# Side-chain substitutions in a nanobody against a TIGR04206 family protein

The target is a TIGR04206 family protein from Halobacteria: MTTPTPPDPSPRSAPAGGTEPSESGPTARRVALAVLLCGVVPWSVQLPPGSLPFFRFAWGGVSLAPVLFVRPLPTYLGLSGSPLLWRWMLASACWLVALGSAALGRVGREDARVTAGLLSLAGAVNASVALSFRPSRLAVPVGSLVLWGVAAWRYRAWRYRTAR

The starting nanobody, numbered sequentially along its chain: QVQLVESGGGLVQAGGSLRLSCAASGRISDNFIFGWFRQAPGKERESVAAIAWYSGIAHYADSVKGRFTISRDNSKNTVYLQMNSLKPEDTAVYYCAANDDPFRPGYYYYDYWGQGTQVTVSS

Co-folded model of the target and the binder:
């Protein structure tokens, strides 16, 4: 009467979604390095009329004219208190938290959605800072492209795992 | 795209007071930093004071700290320099300057400059 023979010779090789790749250590290191490099590249290149470019980073600004000036981000608090400074600090904070999320990959605790979301937000906020100089001068948010590229990579990694 | 016009200069006795005004025309955003500079005959132009348009954070050269006060009136697009306890060494042409990039070093490299107003302090 009961003919049990369950069918599946290839059952459920893995649970849907949430399955981690078999390689964790080297992948986690690459993720952390990629996120770290997002904070090392210039976030904005500003082209003042008739002058040399200004480079804005996650950590501060570098001016080439009239001589090389390097100014860490916190020093701007005492200079201007501009609303743009708060947005810059927000973007840098988002990047730092994303780096922390990526570093948790060493113990298997990275949430790729958190990493991707924070990098996406950092890129958007960084672009908003650069675009705030229109029309008076051109600032190109090149770092937003890098932040968004790594964000997309982390989002696809999450989707790839959850689709398996 | 910003024009700056200084006014309020003149001759004053030592110990007196004078108030300079810098009227700004054109588009002024929250990013602007305004500064006062002076140049005495035979000397290099030097920074006197600066103010951030948005926050009102002010900075002063050591030689004028406690005597000069920079301020702004956002509704009139005007920056002021109140000069008290004037000394003969304060005699100079005073310039208003502005920079609409709060991330560049604003104290030495301003994009917009006024024509200047003469301040003479007699002894």

Every structure and binding effect described here comes from computation, not experiment.

## 1. N31D, N99T and Y107P

Binder N31, in CDR1, rests against target L84. In CDR3, N99 grazes target R137 and Y107 makes no steady contact. Do these substitutions hold the target more firmly than the starting design does?

Prediction: Yes, more firmly, and all three are carried forward. D31 adds hydrogen bonds to target S82 and the L84 backbone, and binder Y109 gains one to the target A65 backbone. T99 and P107 add no contacts, so D31 is a plausible contributor, though it is not isolated here.

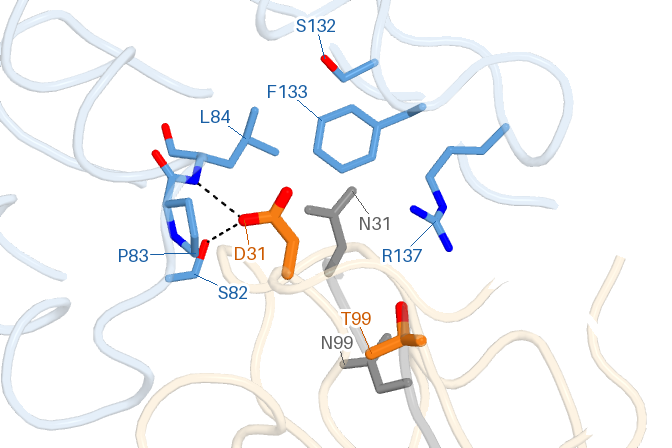
N31D and N99T near target S82, L84 and R137, with old side chains gray, new ones orange and target residues blue. Each close-up shows one of several predicted models, with close polar atoms joined by dashes; the text follows the consensus of the predictions, so the two can differ.

## 2. I57T, D100L and F103M

Binder I57, in CDR2, skims target residues 77–81. In CDR3, D100 forms a salt bridge with target R137, and F103 sits in a largely hydrophobic target pocket that includes F54, Y76, L85, W88 and F133. Is this variant likely to reinforce the interaction?

Prediction: No, it likely undermines it and is dropped. L100 trades the salt bridge for contact with target F133, M103 reaches only Y76, L85 and W88 in the pocket, and T57 stays peripheral. Lost charge pairing or poorer pocket filling could be responsible.

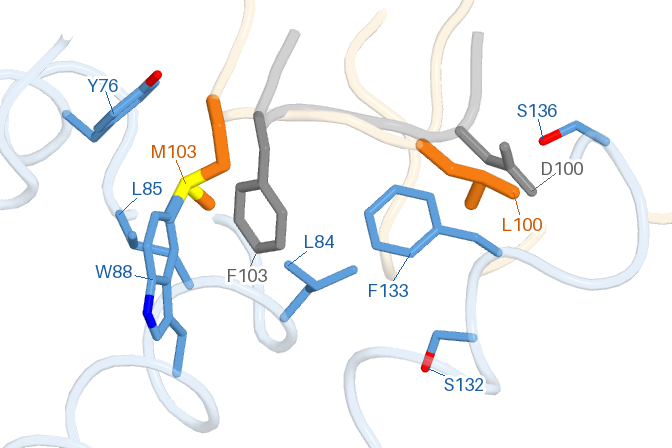
F103M and D100L near target Y76, L85, W88 and F133.

## 3. D31E, D101Q and Y109N

Binder D31 hydrogen-bonds to target S82 and L84, and Y109 to target S63 and A65. In CDR3, D101 bonds to target Q46 and pairs with R137. Any binding penalty from replacing all three?

Prediction: Yes, a large one. No reliable pose emerges, and the variant is discarded. Removing the charge facing target R137 is one possible cause.

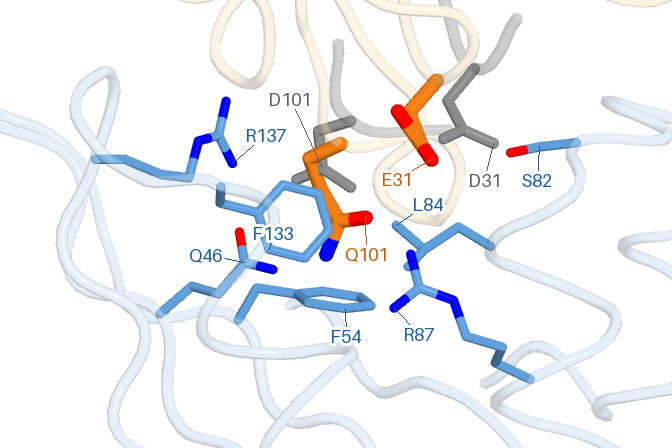
D101Q and D31E near target Q46, S82, L84 and R137.

## 4. F103I

Binder F103 fills the hydrophobic pocket while its backbone hydrogen-bonds to target Y76. Does F103I lose or gain affinity relative to the best design so far?

Prediction: It gains affinity and is kept. I103 retains the backbone bond and most pocket contacts, while binder I57, D101 and P102 settle against target S80, R137 and L85, respectively. A compact, branched side chain may let the neighboring loops sit closer.

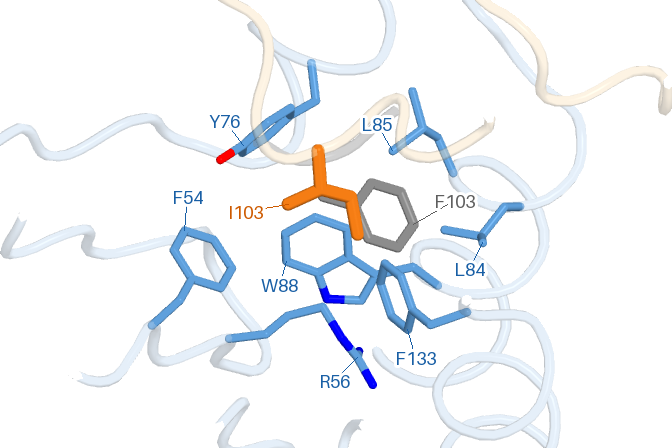
F103I among target F54, Y76, L85, W88 and F133.

## 5. R104V and Y109F

In CDR3, R104 leans on target F54, while Y109 contacts target R137 and hydrogen-bonds to the A65 backbone. Tighter or looser binding after these substitutions?

Prediction: Tighter, and both are retained. V104 still meets target F54, F109 keeps only its backbone bond to target R137, and binder D111 gains a salt bridge with target R134. Removing a positive charge near these arginines may help.

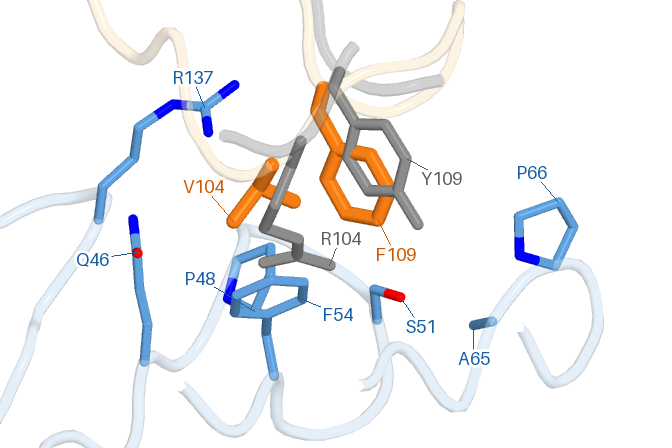
R104V and Y109F near target F54, A65 and R137.

## 6. T99W

Binder T99 only brushes target R137. Does T99W leave the target more firmly bound than the best design so far does?

Prediction: No, far less firmly, so T99 stays. The variant cannot be placed with confidence. Tryptophan may be too bulky for this part of CDR3.

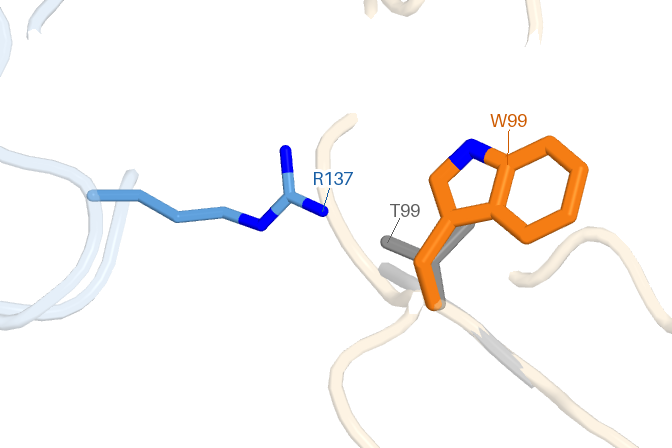
T99W near target R137, with the variant laid onto the earlier design's pose.

## 7. A52G and Y112G

A52, in CDR2, lies against target S80, and Y112, in CDR3, grazes target R134. Are glycines here likely to reinforce the interaction?

Prediction: No, they likely undermine it severely, and neither is kept. G52 loses target S80, G112 has no steady contact, and binder D111 stops nestling against the target arginines. Added loop flexibility may compound the lost packing.

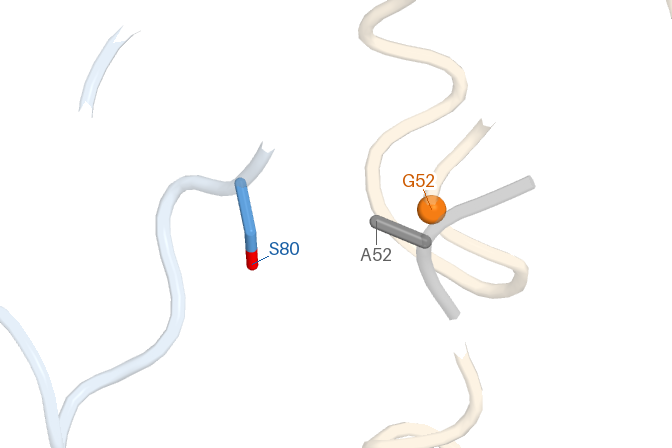
A52G beside target S80.

## 8. Y112V

Binder Y112 has only marginal contact with target R134. Any binding penalty from valine here?

Prediction: Yes, a large one, so Y112 stays. V112 makes no steady contact, and binder I57 and D111 lose packing against target S80 and R134, respectively. Tyrosine's own contact hardly explains the loss; its ring may support the shape of CDR3.

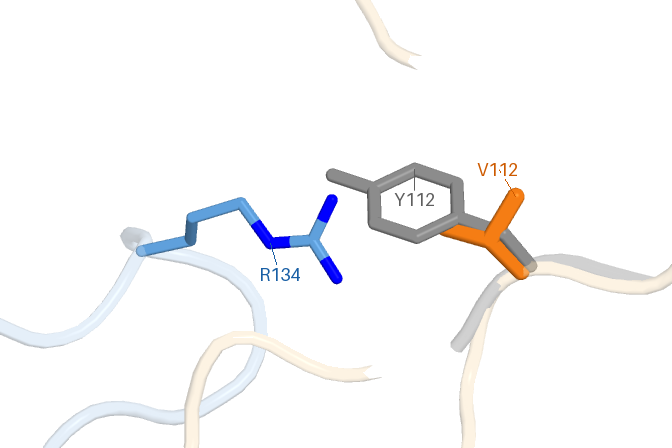
Y112V beside target R134.

## 9. D31L, H59W and I103V

Binder D31 bonds to the target L84 backbone, H59 in CDR2 bonds to the target L79 backbone, and binder I103 occupies the pocket. Does this variant lose or gain affinity?

Prediction: It loses a great deal and is set aside, with no dependable pose. Leucine cannot make aspartate's hydrogen bond, tryptophan may crowd its site and valine may underfill the pocket, but these effects cannot be separated.

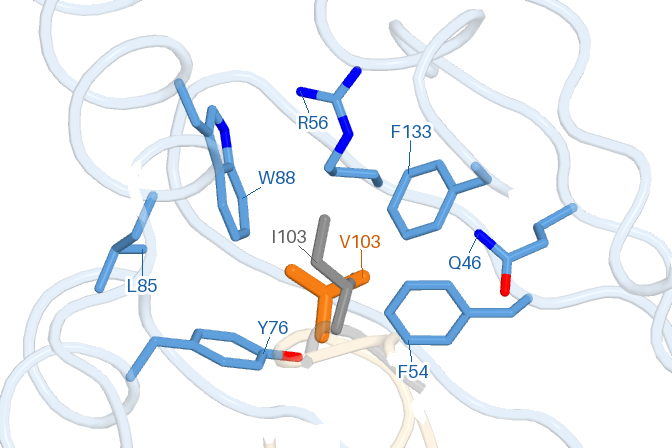
I103V among target F54, Y76, L85 and W88.

## 10. Y54R, D101A and P102A

Y54, in CDR2, rests on target P83. In CDR3, D101 engages target Q46, F133 and R137, and P102 fits against target S82, L84 and L85. Tighter or looser after replacing them?

Prediction: Much looser, with no trustworthy pose, so none is adopted. Losing an aromatic surface, a salt bridge or proline's rigidity could each contribute.

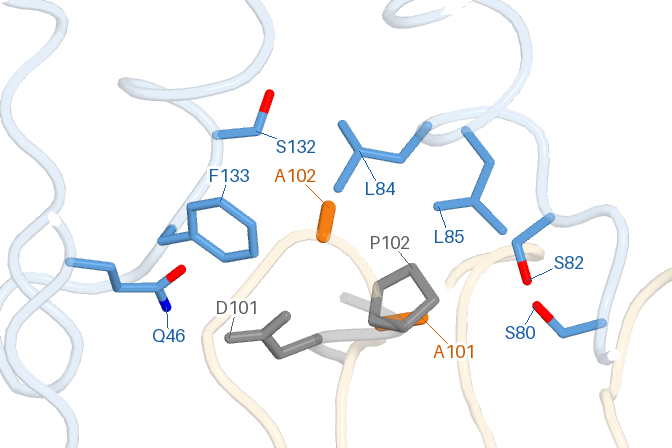
P102A and D101A near target Q46, S82, L85 and F133, laid onto the earlier design's pose.

## 11. V104A

Binder V104 touches target F54. Does alanine leave the target more firmly bound?

Prediction: No, about as firmly, and V104 stays. A104 gives up target F54 and only brushes target Q46, P48 and R137, suggesting that packing at this position matters little.

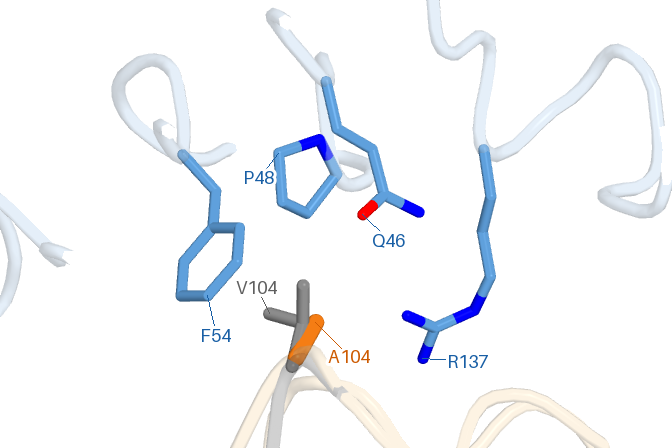
V104A near target Q46, P48, F54 and R137.

## 12. D31N, I103F and F109Y

Binder D31 bonds to target L84, binder I103 fills the pocket, and the F109 backbone bonds to target R137. Is restoring the starting residues likely to reinforce the interaction?

Prediction: No, it likely weakens it greatly, and the variant is dropped. All three positions keep their contacts, but binder I57, P102 and D111 lose packing gained in variants 4 and 5. The larger ring at 103 may hold its neighbors away, though the blame could be shared.

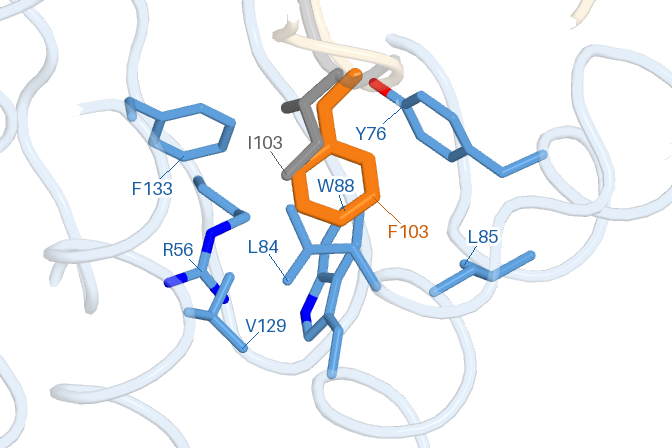
I103F among target Y76, L85, W88, V129 and F133.

## 13. D31N

Binder D31 lies against target L84 and hydrogen-bonds to its backbone. Any binding penalty from D31N alone?

Prediction: Yes, a large one, without a reliable pose, so D31 stays. Asparagine is similar in size and makes the same bond in variant 12, which points to charge. Aspartate may suit the exposed backbone NH groups where the target helix begins, around P83 and L84.

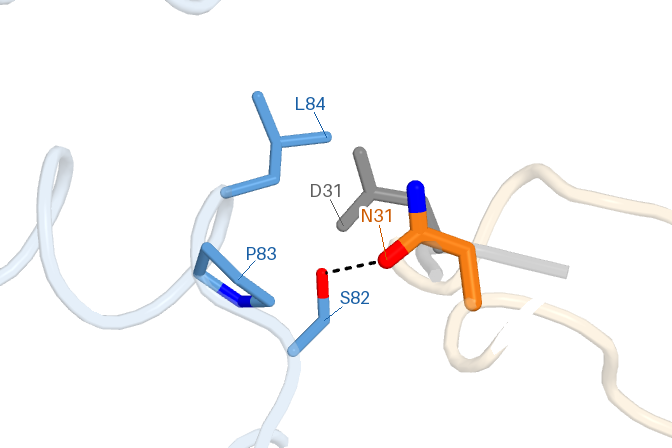
D31N beside target S82, P83 and L84.

## 14. I33T, P102A and Y112F

Binder I33, in CDR1, grazes target S80, and Y112 grazes target R134. Binder P102 sits against target S82, L84 and L85. Does this variant lose or gain affinity?

Prediction: It loses heavily and is discarded. F112 now rests on target R134, but T33 has no steady contact, A102 only skims the surface, and binder I103 loses target F133. Removing proline may loosen the loop tip, though no variant tests that alone.

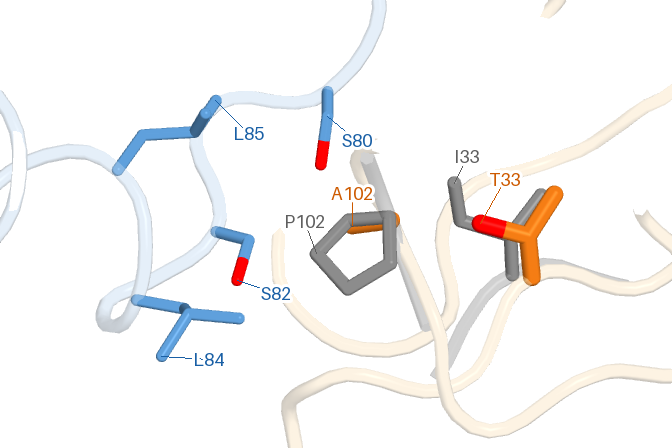
P102A and I33T near target S80, S82, L84 and L85.

## 15. D31N, I103V and F109V

Binder D31 and F109 hydrogen-bond to target L84 and R137, respectively, while binder I103 spans the pocket. Tighter or looser after these substitutions?

Prediction: Much looser, and none is kept. N31 loses its bond to target L84, and V103 no longer reaches target R56, L84 or L85. V109 keeps its backbone bond, but the salt bridges to target R134 disappear. Since D31N is so costly alone, the valines' share is uncertain.

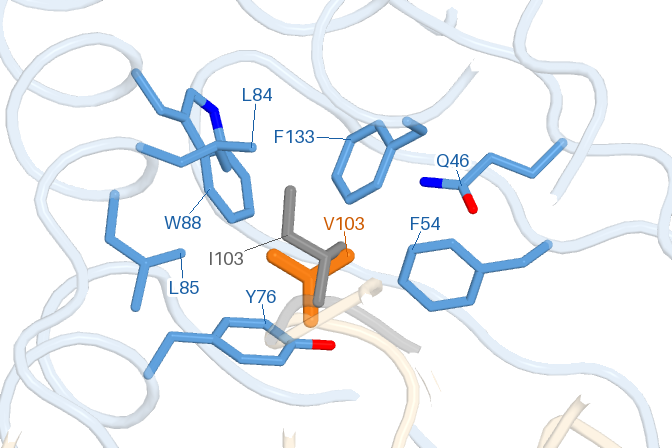
I103V among target F54, Y76, L84, L85 and W88.

## 16. V104R

Binder V104 rests on target F54. Does restoring arginine hold the target more firmly than the best design so far does?

Prediction: No, less firmly, so V104 remains. R104 still touches target F54, but binder D100 and D111 lose their salt bridges to target R134. Because alanine is tolerated, arginine's charge or bulk is the likely problem.

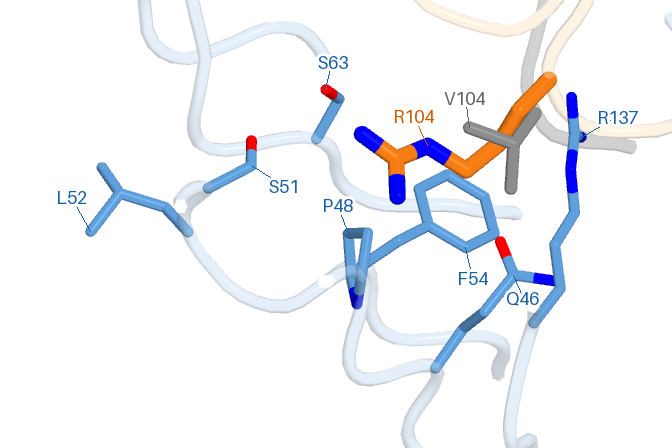
V104R near target P48, F54 and R137.

## 17. S55G

Binder S55, in CDR2, hydrogen-bonds to the target S80 backbone. Is S55G likely to reinforce the interaction?

Prediction: No, it likely undermines it badly, and S55 stays. No convincing pose is found. Glycine lacks the hydroxyl and adds flexibility, either of which could unsettle CDR2.

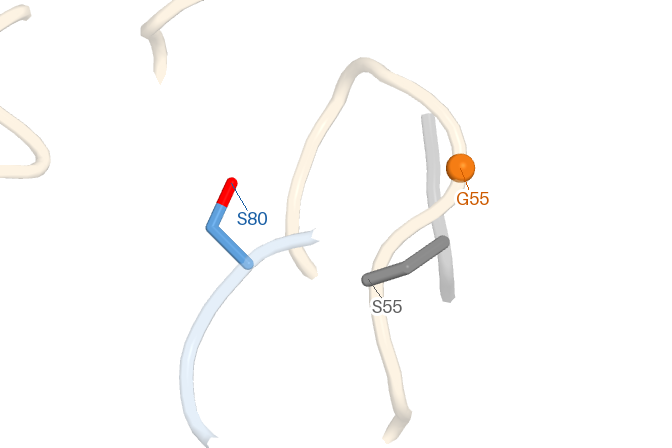
S55G beside target S80.

## 18. Y108H and F109W

In CDR3, Y108 has no steady target contact, and F109 bonds to target R137 through its own backbone. Any binding penalty from this pair?

Prediction: Essentially none, and no bonus either, so neither is adopted. H108 stays out of contact and W109 keeps the backbone bond, which probably depends little on the side chain.

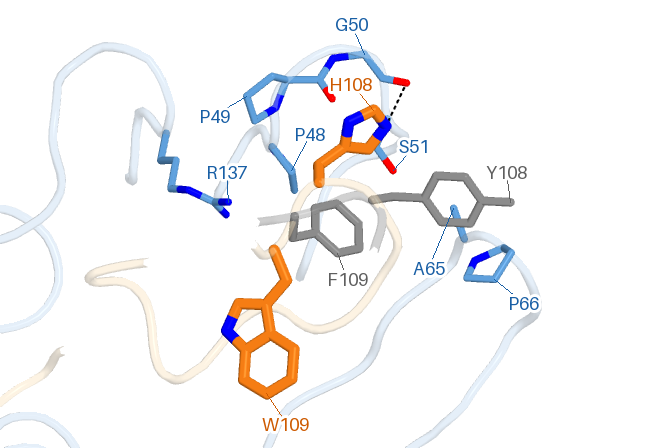
F109W and Y108H near target P48, A65 and R137.

## What the predictions favor

The best design overall is variant 5, carrying N31D, N99T, F103I, R104V, Y107P and Y109F. Its interface is confidently modelled, and it is predicted to bind far better than the starting nanobody.

Its sequence: QVQLVESGGGLVQAGGSLRLSCAASGRISDDFIFGWFRQAPGKERESVAAIAWYSGIAHYADSVKGRFTISRDNSKNTVYLQMNSLKPEDTAVYYCAATDDPIVPGPYFYDYWGQGTQVTVSS

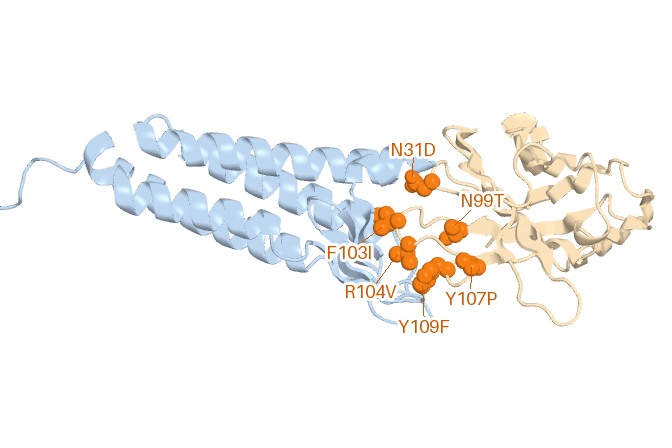
The final complex, with the target pale blue, the binder pale orange and side chains that differ from the start as orange spheres.

The predictions favor a hydrophobic CDR3 tip in the target pocket formed by F54, Y76, L84, L85, W88 and F133. Isoleucine is preferred to phenylalanine at binder position 103, probably supported by P102. Nearby, acidic binder residues at 100, 101 and 111 pair with target R134 and R137, although none is tested alone.

Along target residues 79–84, the predictions favor side chains that hydrogen-bond to the backbone, especially binder D31 and S55, with A52, Y54, I57 and H59 supplying packing. Binder Y112 is worth keeping despite its faint contact, whereas position 104 accepts valine or alanine, and 108 and 109 tolerate the aromatic pair tried together.

In the binder, the predictions argue against arginine at 104, tryptophan at 99, valine at 112, glycine at 55 and loss of the negative charge at 31.